Mutating a minibinder against a Gemmata phage tail protein

The target was a phage tail protein from Gemmata, or possibly one domain of it.

Target sequence: MSTKQKILKCSDTRTMPFSVPEWGLELHLRTLSGAEWSSVLSKIVELEKKGKGLDSNTMICLHCLSEPNGSRIFADNDFDALASKDGAVLNRIAQAAAVFAGLRGEPEKKSSSVNPG

Starting minibinder sequence: MLTEELREKLDEAEEFIRKAASRRPNAEYEIERLDEQTIKMIATTPNGRMELTFRLNEDGELEVVDEYSSGDAENLAFQLYLFFHLAKVYILLN

The two are predicted to dock like this:
């Protein structure tokens, strides 16, 4: 098997369990393929241009909420329904998903020694 | 990148940052240049505060180099960070 074939045949997507107590569910978060990355970026930019940048939480949840096997829970046409959920819950999920999928680095802690007052 | 091109890119970046802030009216914003490559955004919400520090690198890319948030400003900080971090290529293409 060629190096190219080895790369293309291996599954490199990942999932992790993620609890959403407000929904009474243990869900999973999933990583995104390169094509999904590009699609999510384009959709976030479109939301921003329409003045709907705060809906980026919903867009990230829409793509990253996962069954244990890595399948998306929500389809694209579920956006409005998912957007109806508690905004703080969507934000918490979206932040964790962004870190897990590599959309964001680990948050930097502010130095506690700068001003111990 | 030439110094004049970098200055023009910084002007574009500041305008882009200000436009993003204007689409998010739930906070009071202060945006200031700290130096020739660095812009700081401060937003105050009813129950929180956020700060994002942006640096325009020599390749013309806008990077978030420091971040602070508290209270109800944490969602706002995440949204702005995400937009600027993920869309930095689109800033250069815009």
């Amino acid at each position: 098997m060629s190096t190219k074939q080895k790369i293309l045949k291996c599954s490199d997507t990942r999932t992790m369990p993620f609890s959403v107590p407000e929904w009474g569910l243990e869900l999973h978060l999933r990583t995104l393929s390169g094509a999904e990355w590009s699609s999510v970026l384009s959709k976030i930019v479109e939301l921003e241009k329409k003045g709907k940048g705060l809906d980026s939480n919903t867009m990230i949840c829409l793509h990253c909420l996962s069954e244990p096997n890595g399948s998306r829970i929500f389809a694209d046409n579920d956006f409005d329904a998912l957007a109806s959920k508690d905004g703080a819950v969507l934000n918490r999920i979206a932040q964790a998903a962004a870190v897990f999928a590599g959309l964001r680095g680990e948050p930097e802690k502010k130095s506690s020694s700068v001003n111990p007052g | 990148m030439l110094t004049e091109e970098l200055r023009e890119k910084l002007d574009e970046a500041e305008e882009f940052i200000r436009k993003a802030a204007s689409r998010r009216p739930n906070a009071e914003y202060e945006i200031e240049r700290l130096d020739e490559q660095t812009i700081k955004m401060i937003a105050t919400t009813p129950n929180g505060r956020m700060e994002l520090t942006f640096r325009l690198n020599e390749d013309g890319e806008l990077e978030v180099v420091d971040e602070y948030s508290s209270g109800d400003a944490e969602n706002l900080a995440f949204q702005l960070y995400l937009f600027f971090h993920l869309a930095k290529v689109y800033i250069l293409l815009n």

All structures and effects on binding described here were predicted by computer, and none was measured.

The first candidate, F78V + Y81V + L82I, was predicted to be neutral. All three mutations lay in the binder's second helix. F78 had rested against target I60, A94, Q95, A98 and R104, whereas the smaller valine reached only target N91 and Q95. V81 kept the tyrosine's contact with target R104, and I82 held on to target I60 while trading I44 for A98 and R104. The binder shifted, bringing its H85 against target L103. Isoleucine may have covered some of the surface that the phenylalanine vacated, but the individual effects could not be separated. The starting design remained the running best.

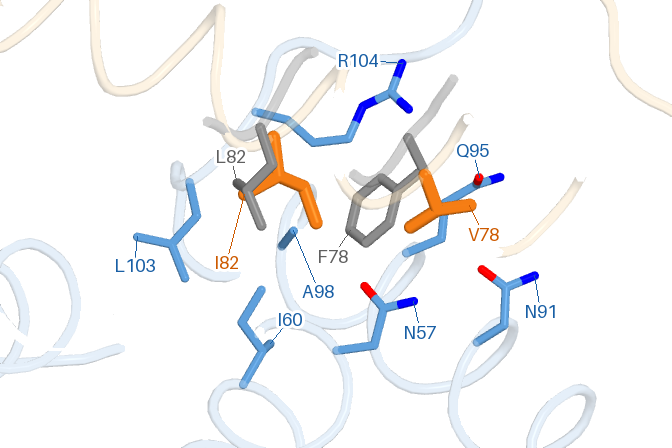
F78V and L82I near target I60, N91, Q95, A98 and R104, with old side chains in gray, new ones in orange and target residues in blue. The close-ups each come from a single predicted structure, whose polar contacts are dashed; the text goes by what most predictions agree on, which may be fewer bonds.

M50F was predicted to impair binding. The methionine, on the binder's third strand, had no steady contact with the target, and with phenylalanine in its place the binder could not be positioned with confidence. No lost contact accounted for this, and the mutation was dropped.

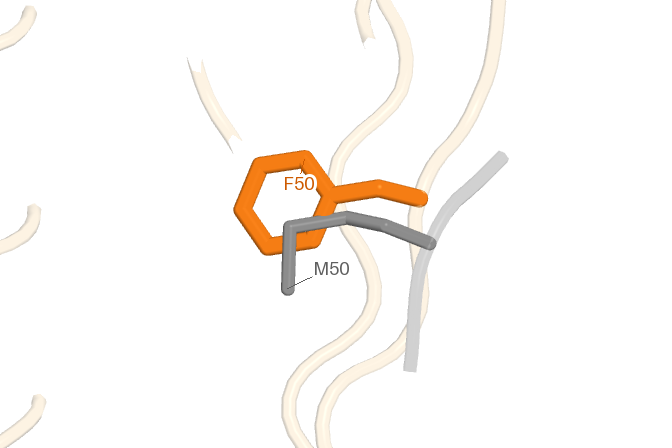
M50F, with no target residue close enough to be drawn.

F78I + F83Y + H85D was expected to reduce affinity, and it yielded no reliable complex. In the second helix, F78 had covered the largely nonpolar patch around target I60 and A98, F83 had leaned on target E48, and H85 had grazed target L103 and R104. A smaller side chain at 78, an added hydroxyl at 83 or a negative charge near a target leucine could each have been costly. The candidate was discarded without any one of them being singled out.

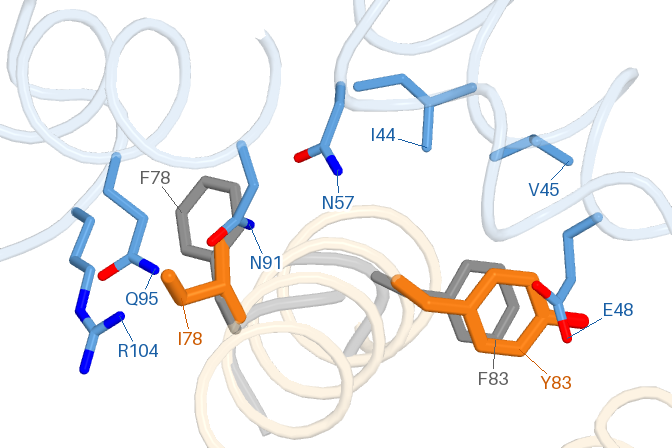
F78I and F83Y laid onto the earlier design's pose, near target I44, V45, E48, Q95 and R104.

D66E was predicted to improve binding. On the binder's fourth strand, D66 had sat close to target E108, putting two negative charges side by side. Glutamate carries the same charge on a longer, more flexible side chain, and in the shifted pose it had no steady contact with the target. The gain therefore probably came from relieving repulsion. The D66E design became the running best.

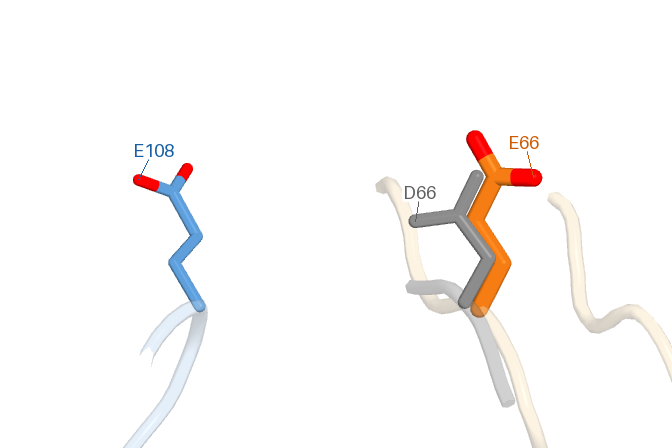
D66E and target E108.

Predicted binding was reduced for E32K + M50F + L93Q, whose placement on the target was uncertain. The mutated residues lay on the binder's first strand, third strand and second helix, respectively, and none had been in steady contact with the target. M50F had already been unfavorable alone and may have contributed again, but the contacts offered no explanation. None of the three was kept.

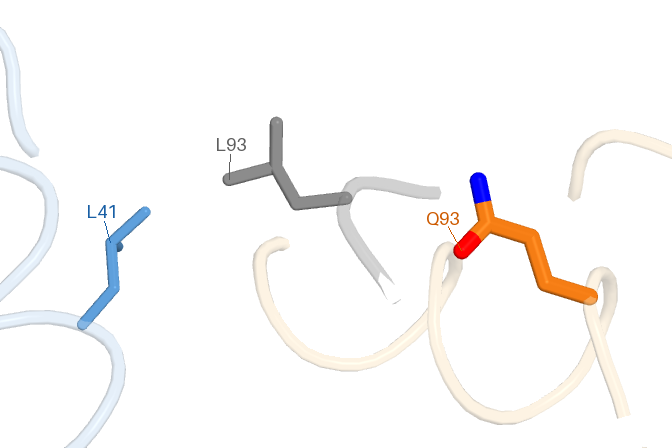
L93Q laid onto the earlier design's pose, near target L41.

V64A was predicted to be deleterious. The valine, on the binder's fourth strand, had made no lasting contact with the target, yet the alanine variant had no dependable binding pose. Valine generally suits a strand better than alanine does, so an effect within the binder was possible in this background, though unproven. The running best was unchanged.

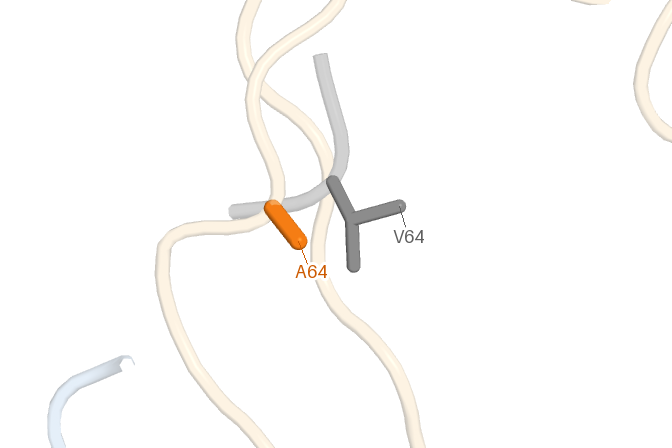
V64A, with no target residue near enough to appear.

F83R was predicted to diminish binding sharply. The phenylalanine, in the second helix, had lain against target E48. An arginine might seem a natural partner for that glutamate, but the variant could not be docked convincingly. The ring may have been packing against the nonpolar stem of the glutamate while also supporting the binder's own fold, jobs poorly suited to a flexible, charged side chain. F83 was retained.

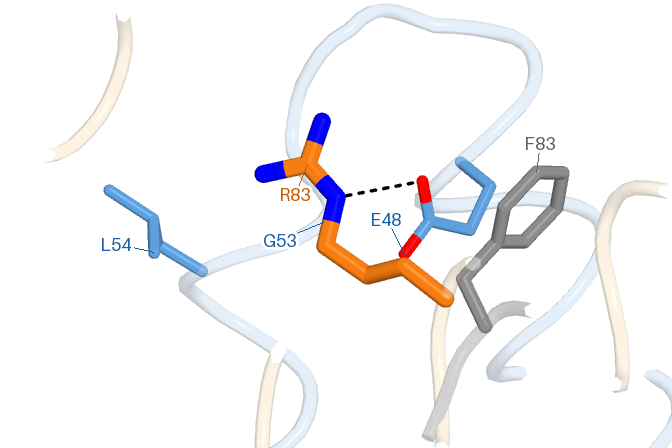
F83R near target E48, G53 and L54.

With R55E, predicted binding was essentially unchanged. Neither arginine nor glutamate at this position on the binder's third strand engaged the target steadily, which probably explained why a full charge reversal mattered so little. It was not carried forward.

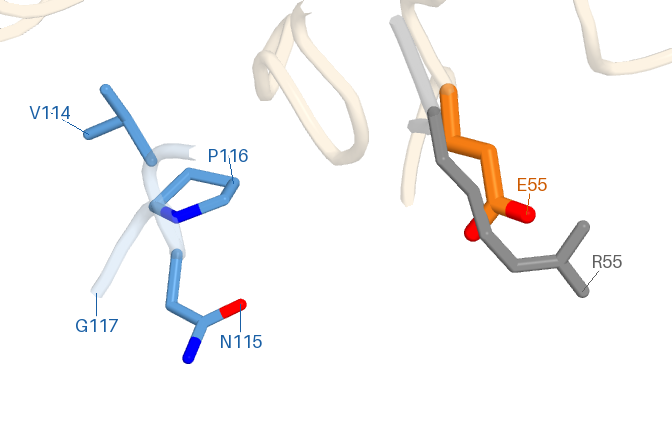
R55E and target V114, N115, P116 and G117.

A73T was expected to enhance affinity greatly. The position lay in the loop leading into the binder's second helix, and neither alanine nor threonine made steady contact with the target. Instead, the binder settled into a different pose. In its first helix, F16 now packed against target V45 and E48, and A20 against target E48. In its second helix, N75 gave up a hydrogen bond to target N57 and packing against target N91, while Q79 moved off target L54. The branched threonine may have altered the loop's preferred shape and so drawn more of the first helix into the interface. This design, carrying D66E + A73T, became the running best.

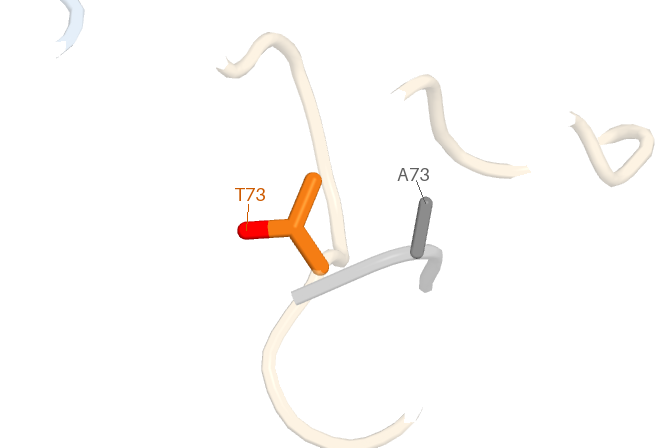
A73T with the old binder laid onto the new pose and no target residue within drawing range.

M50F, tried on this new background, was predicted to be neutral. Where the methionine had no steady contact, the ring just brushed target R104, apparently too lightly to help. The mutation was not kept, but the contrast with its earlier result showed that an outcome could depend on the rest of the design.

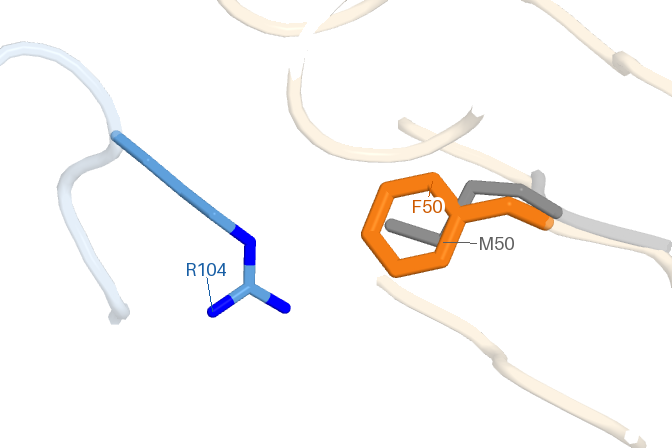
M50F and target R104.

S70E was expected to leave affinity about the same. The serine on the binder's fourth strand had no regular partner on the target, and the longer, charged glutamate found none either. The running best kept its serine.

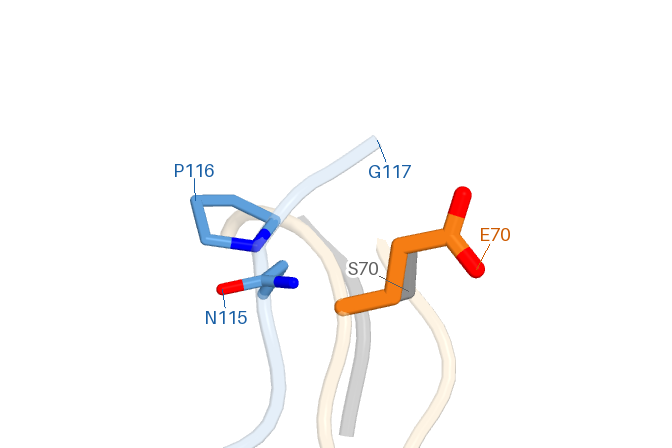
S70E and target N115, P116 and G117.

M50G was predicted to impair binding. Neither residue contacted the target steadily, so the cause was presumably indirect. Glycine removes the side chain and loosens the backbone, which could have weakened the third strand's support of the binding surface. That reading fitted the tolerance of bulky phenylalanine in the same background. Methionine stayed.

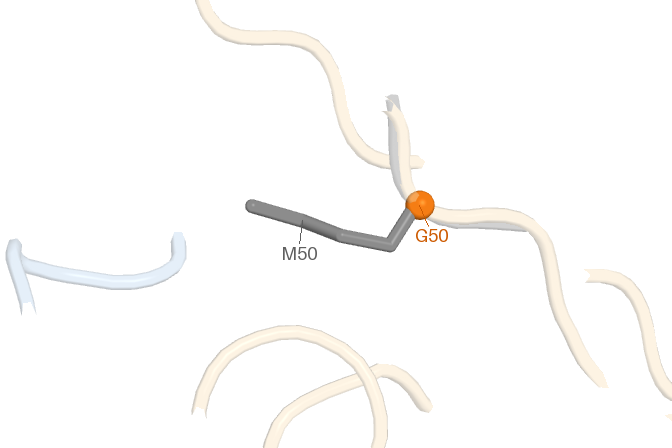
M50G with the old binder laid onto the new pose and no target residue close enough to show.

For R23F, predicted binding was about unchanged. R23, in the binder's first helix, had formed a salt bridge with target E48, donated a hydrogen bond to that residue's backbone and packed against target G51. Phenylalanine kept only the G51 contact. Meanwhile, binder K19 gained a hydrogen bond to the backbone of target K49, and binder L86 came against target E48. These gains may have offset the losses, suggesting that this salt bridge was replaceable. The mutation was not adopted.

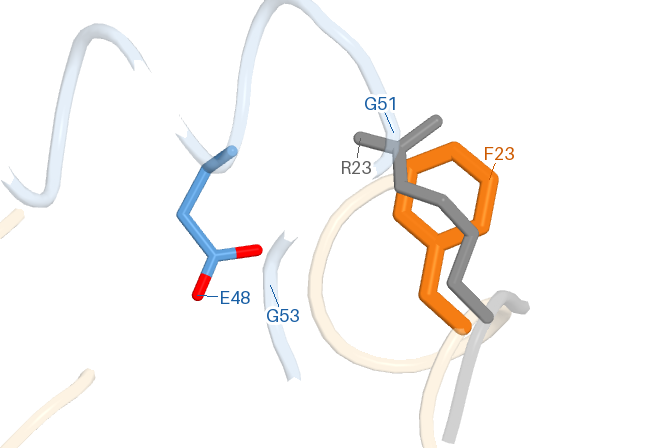
R23F near target E48, G51 and G53.

V64A + L92K + L93Q was predicted to boost binding. On the fourth strand, A64 now lightly touched target P107, and nearby binder E67 gained packing against the same proline. At the end of the second helix, position 92 stayed clear of the target as either leucine or lysine. L93 had only skimmed target S42, whereas Q93 made glancing contact with target S42, V45, E46 and K49, a mostly polar rim that plausibly suited an amide better. No single mutation could be credited, particularly as V64A alone and L93Q in another combination had fared worse on an earlier background. All three were carried into the new running best.

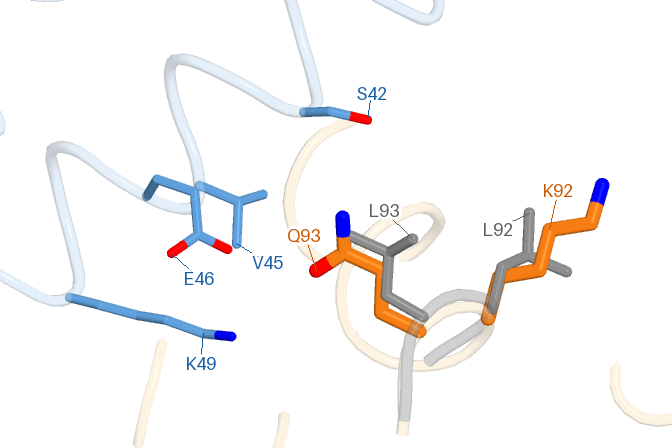
L93Q and L92K near target S42, V45, E46 and K49.

R23M + R24Y + V65W was expected to reduce affinity severely, and no trustworthy pose emerged. The candidate gave up R23's polar contacts with target E48. It also removed R24, in the loop after the first helix, which had formed a salt bridge with target E48 and hydrogen bonds to target S56 and the backbone of target G53. On the fourth strand, a large tryptophan replaced a valine that had only just reached target P107 and E108. Because losing R23 alone had been tolerated, the loss of R24 or of both arginines was a plausible cause, although crowding by the tryptophan could not be excluded. The candidate was dropped.

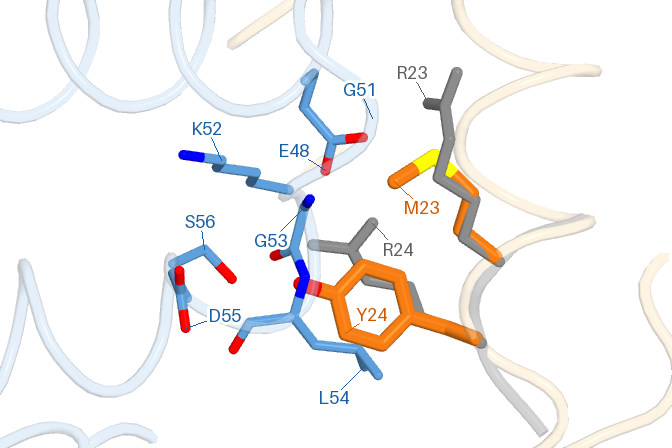
R24Y and R23M laid onto the earlier design's pose, near target E48, G51, G53 and S56.

Y90R was predicted to be strongly deleterious. The tyrosine, late in the second helix, had packed against target K49, and the arginine variant had no well-defined place on the target. An aromatic ring can lie comfortably along a lysine side chain, whereas arginine would set one positive charge beside another. Lost packing and added repulsion may both have contributed, and Y90 was kept.

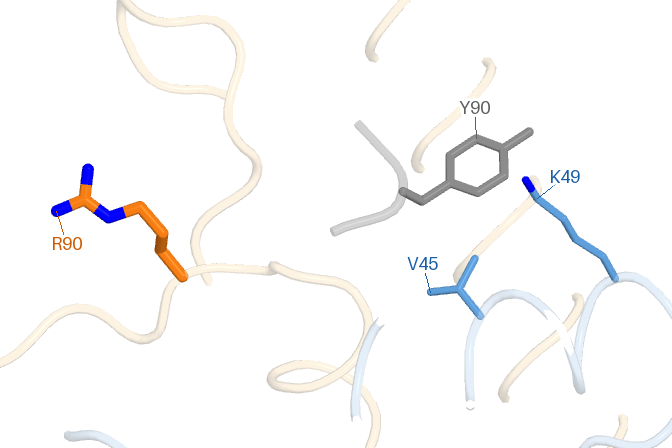
Y90R laid onto the earlier design's pose, near target V45 and K49.

F78E was predicted to impair binding greatly. The phenylalanine in the second helix had covered target I60, A94, Q95 and A98, but glutamate retained only Q95. Binder R24 also lost its hydrogen bond to target S56. A carboxylate is costly to bury against nonpolar side chains, which probably explained the drop. Valine had been tolerated here alongside other mutations, so nonpolar coverage of the patch may have mattered more than the ring itself. The running best stood.

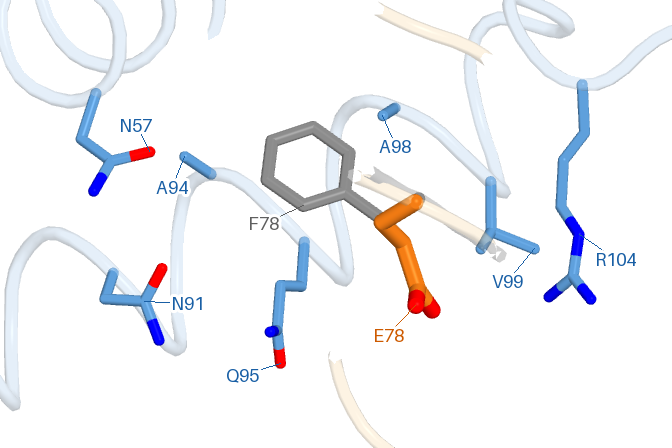
F78E near target N57, N91, A94, Q95 and A98.

The best design overall carried V64A + D66E + A73T + L92K + L93Q. It was predicted to bind far better than the starting design, with a confidently modelled interface.

Final minibinder sequence: MLTEELREKLDEAEEFIRKAASRRPNAEYEIERLDEQTIKMIATTPNGRMELTFRLNEDGELEAVEEYSSGDTENLAFQLYLFFHLAKVYIKQN

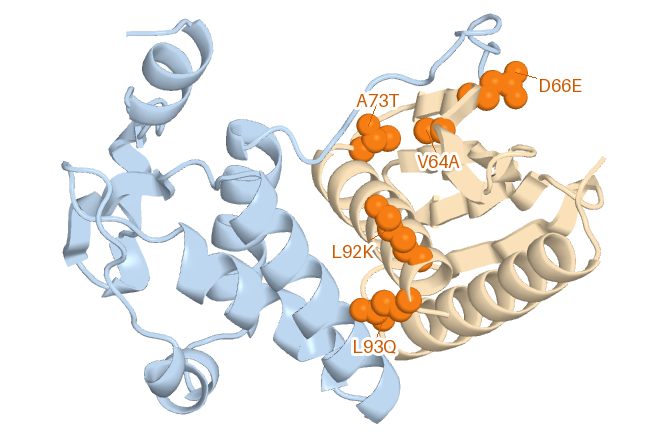
The whole final complex, with the target in pale blue, the binder in pale orange and the side chains that differ from the start as orange spheres.

Against this target, the predictions favored a largely nonpolar helical face bordered by polar contacts. The binder's second helix carried most of the interface, with F78 on target I60, A94, Q95 and A98, and H85, L86 and V89 together covering target L41, S42, I44, V45 and L103. Binder F16 and A20 extended the packing over target V45 and E48, while Y81 lay against target R104 and G105, and Y90 against target K49. Around the edge, binder R24 and the more replaceable R23 paired with target E48, binder E67 paired with target R104, and binder N75 formed hydrogen bonds with target N91 and Q95.

The predictions favored keeping aromatic residues at binder positions 78, 83 and 90, along with threonine at 73, which helped without a steady contact of its own. They weighed against glutamate at 78, arginine at 83 or 90, glycine at 50, an aspartate at 66 close to target E108 and, less certainly, giving up both arginines that faced target E48.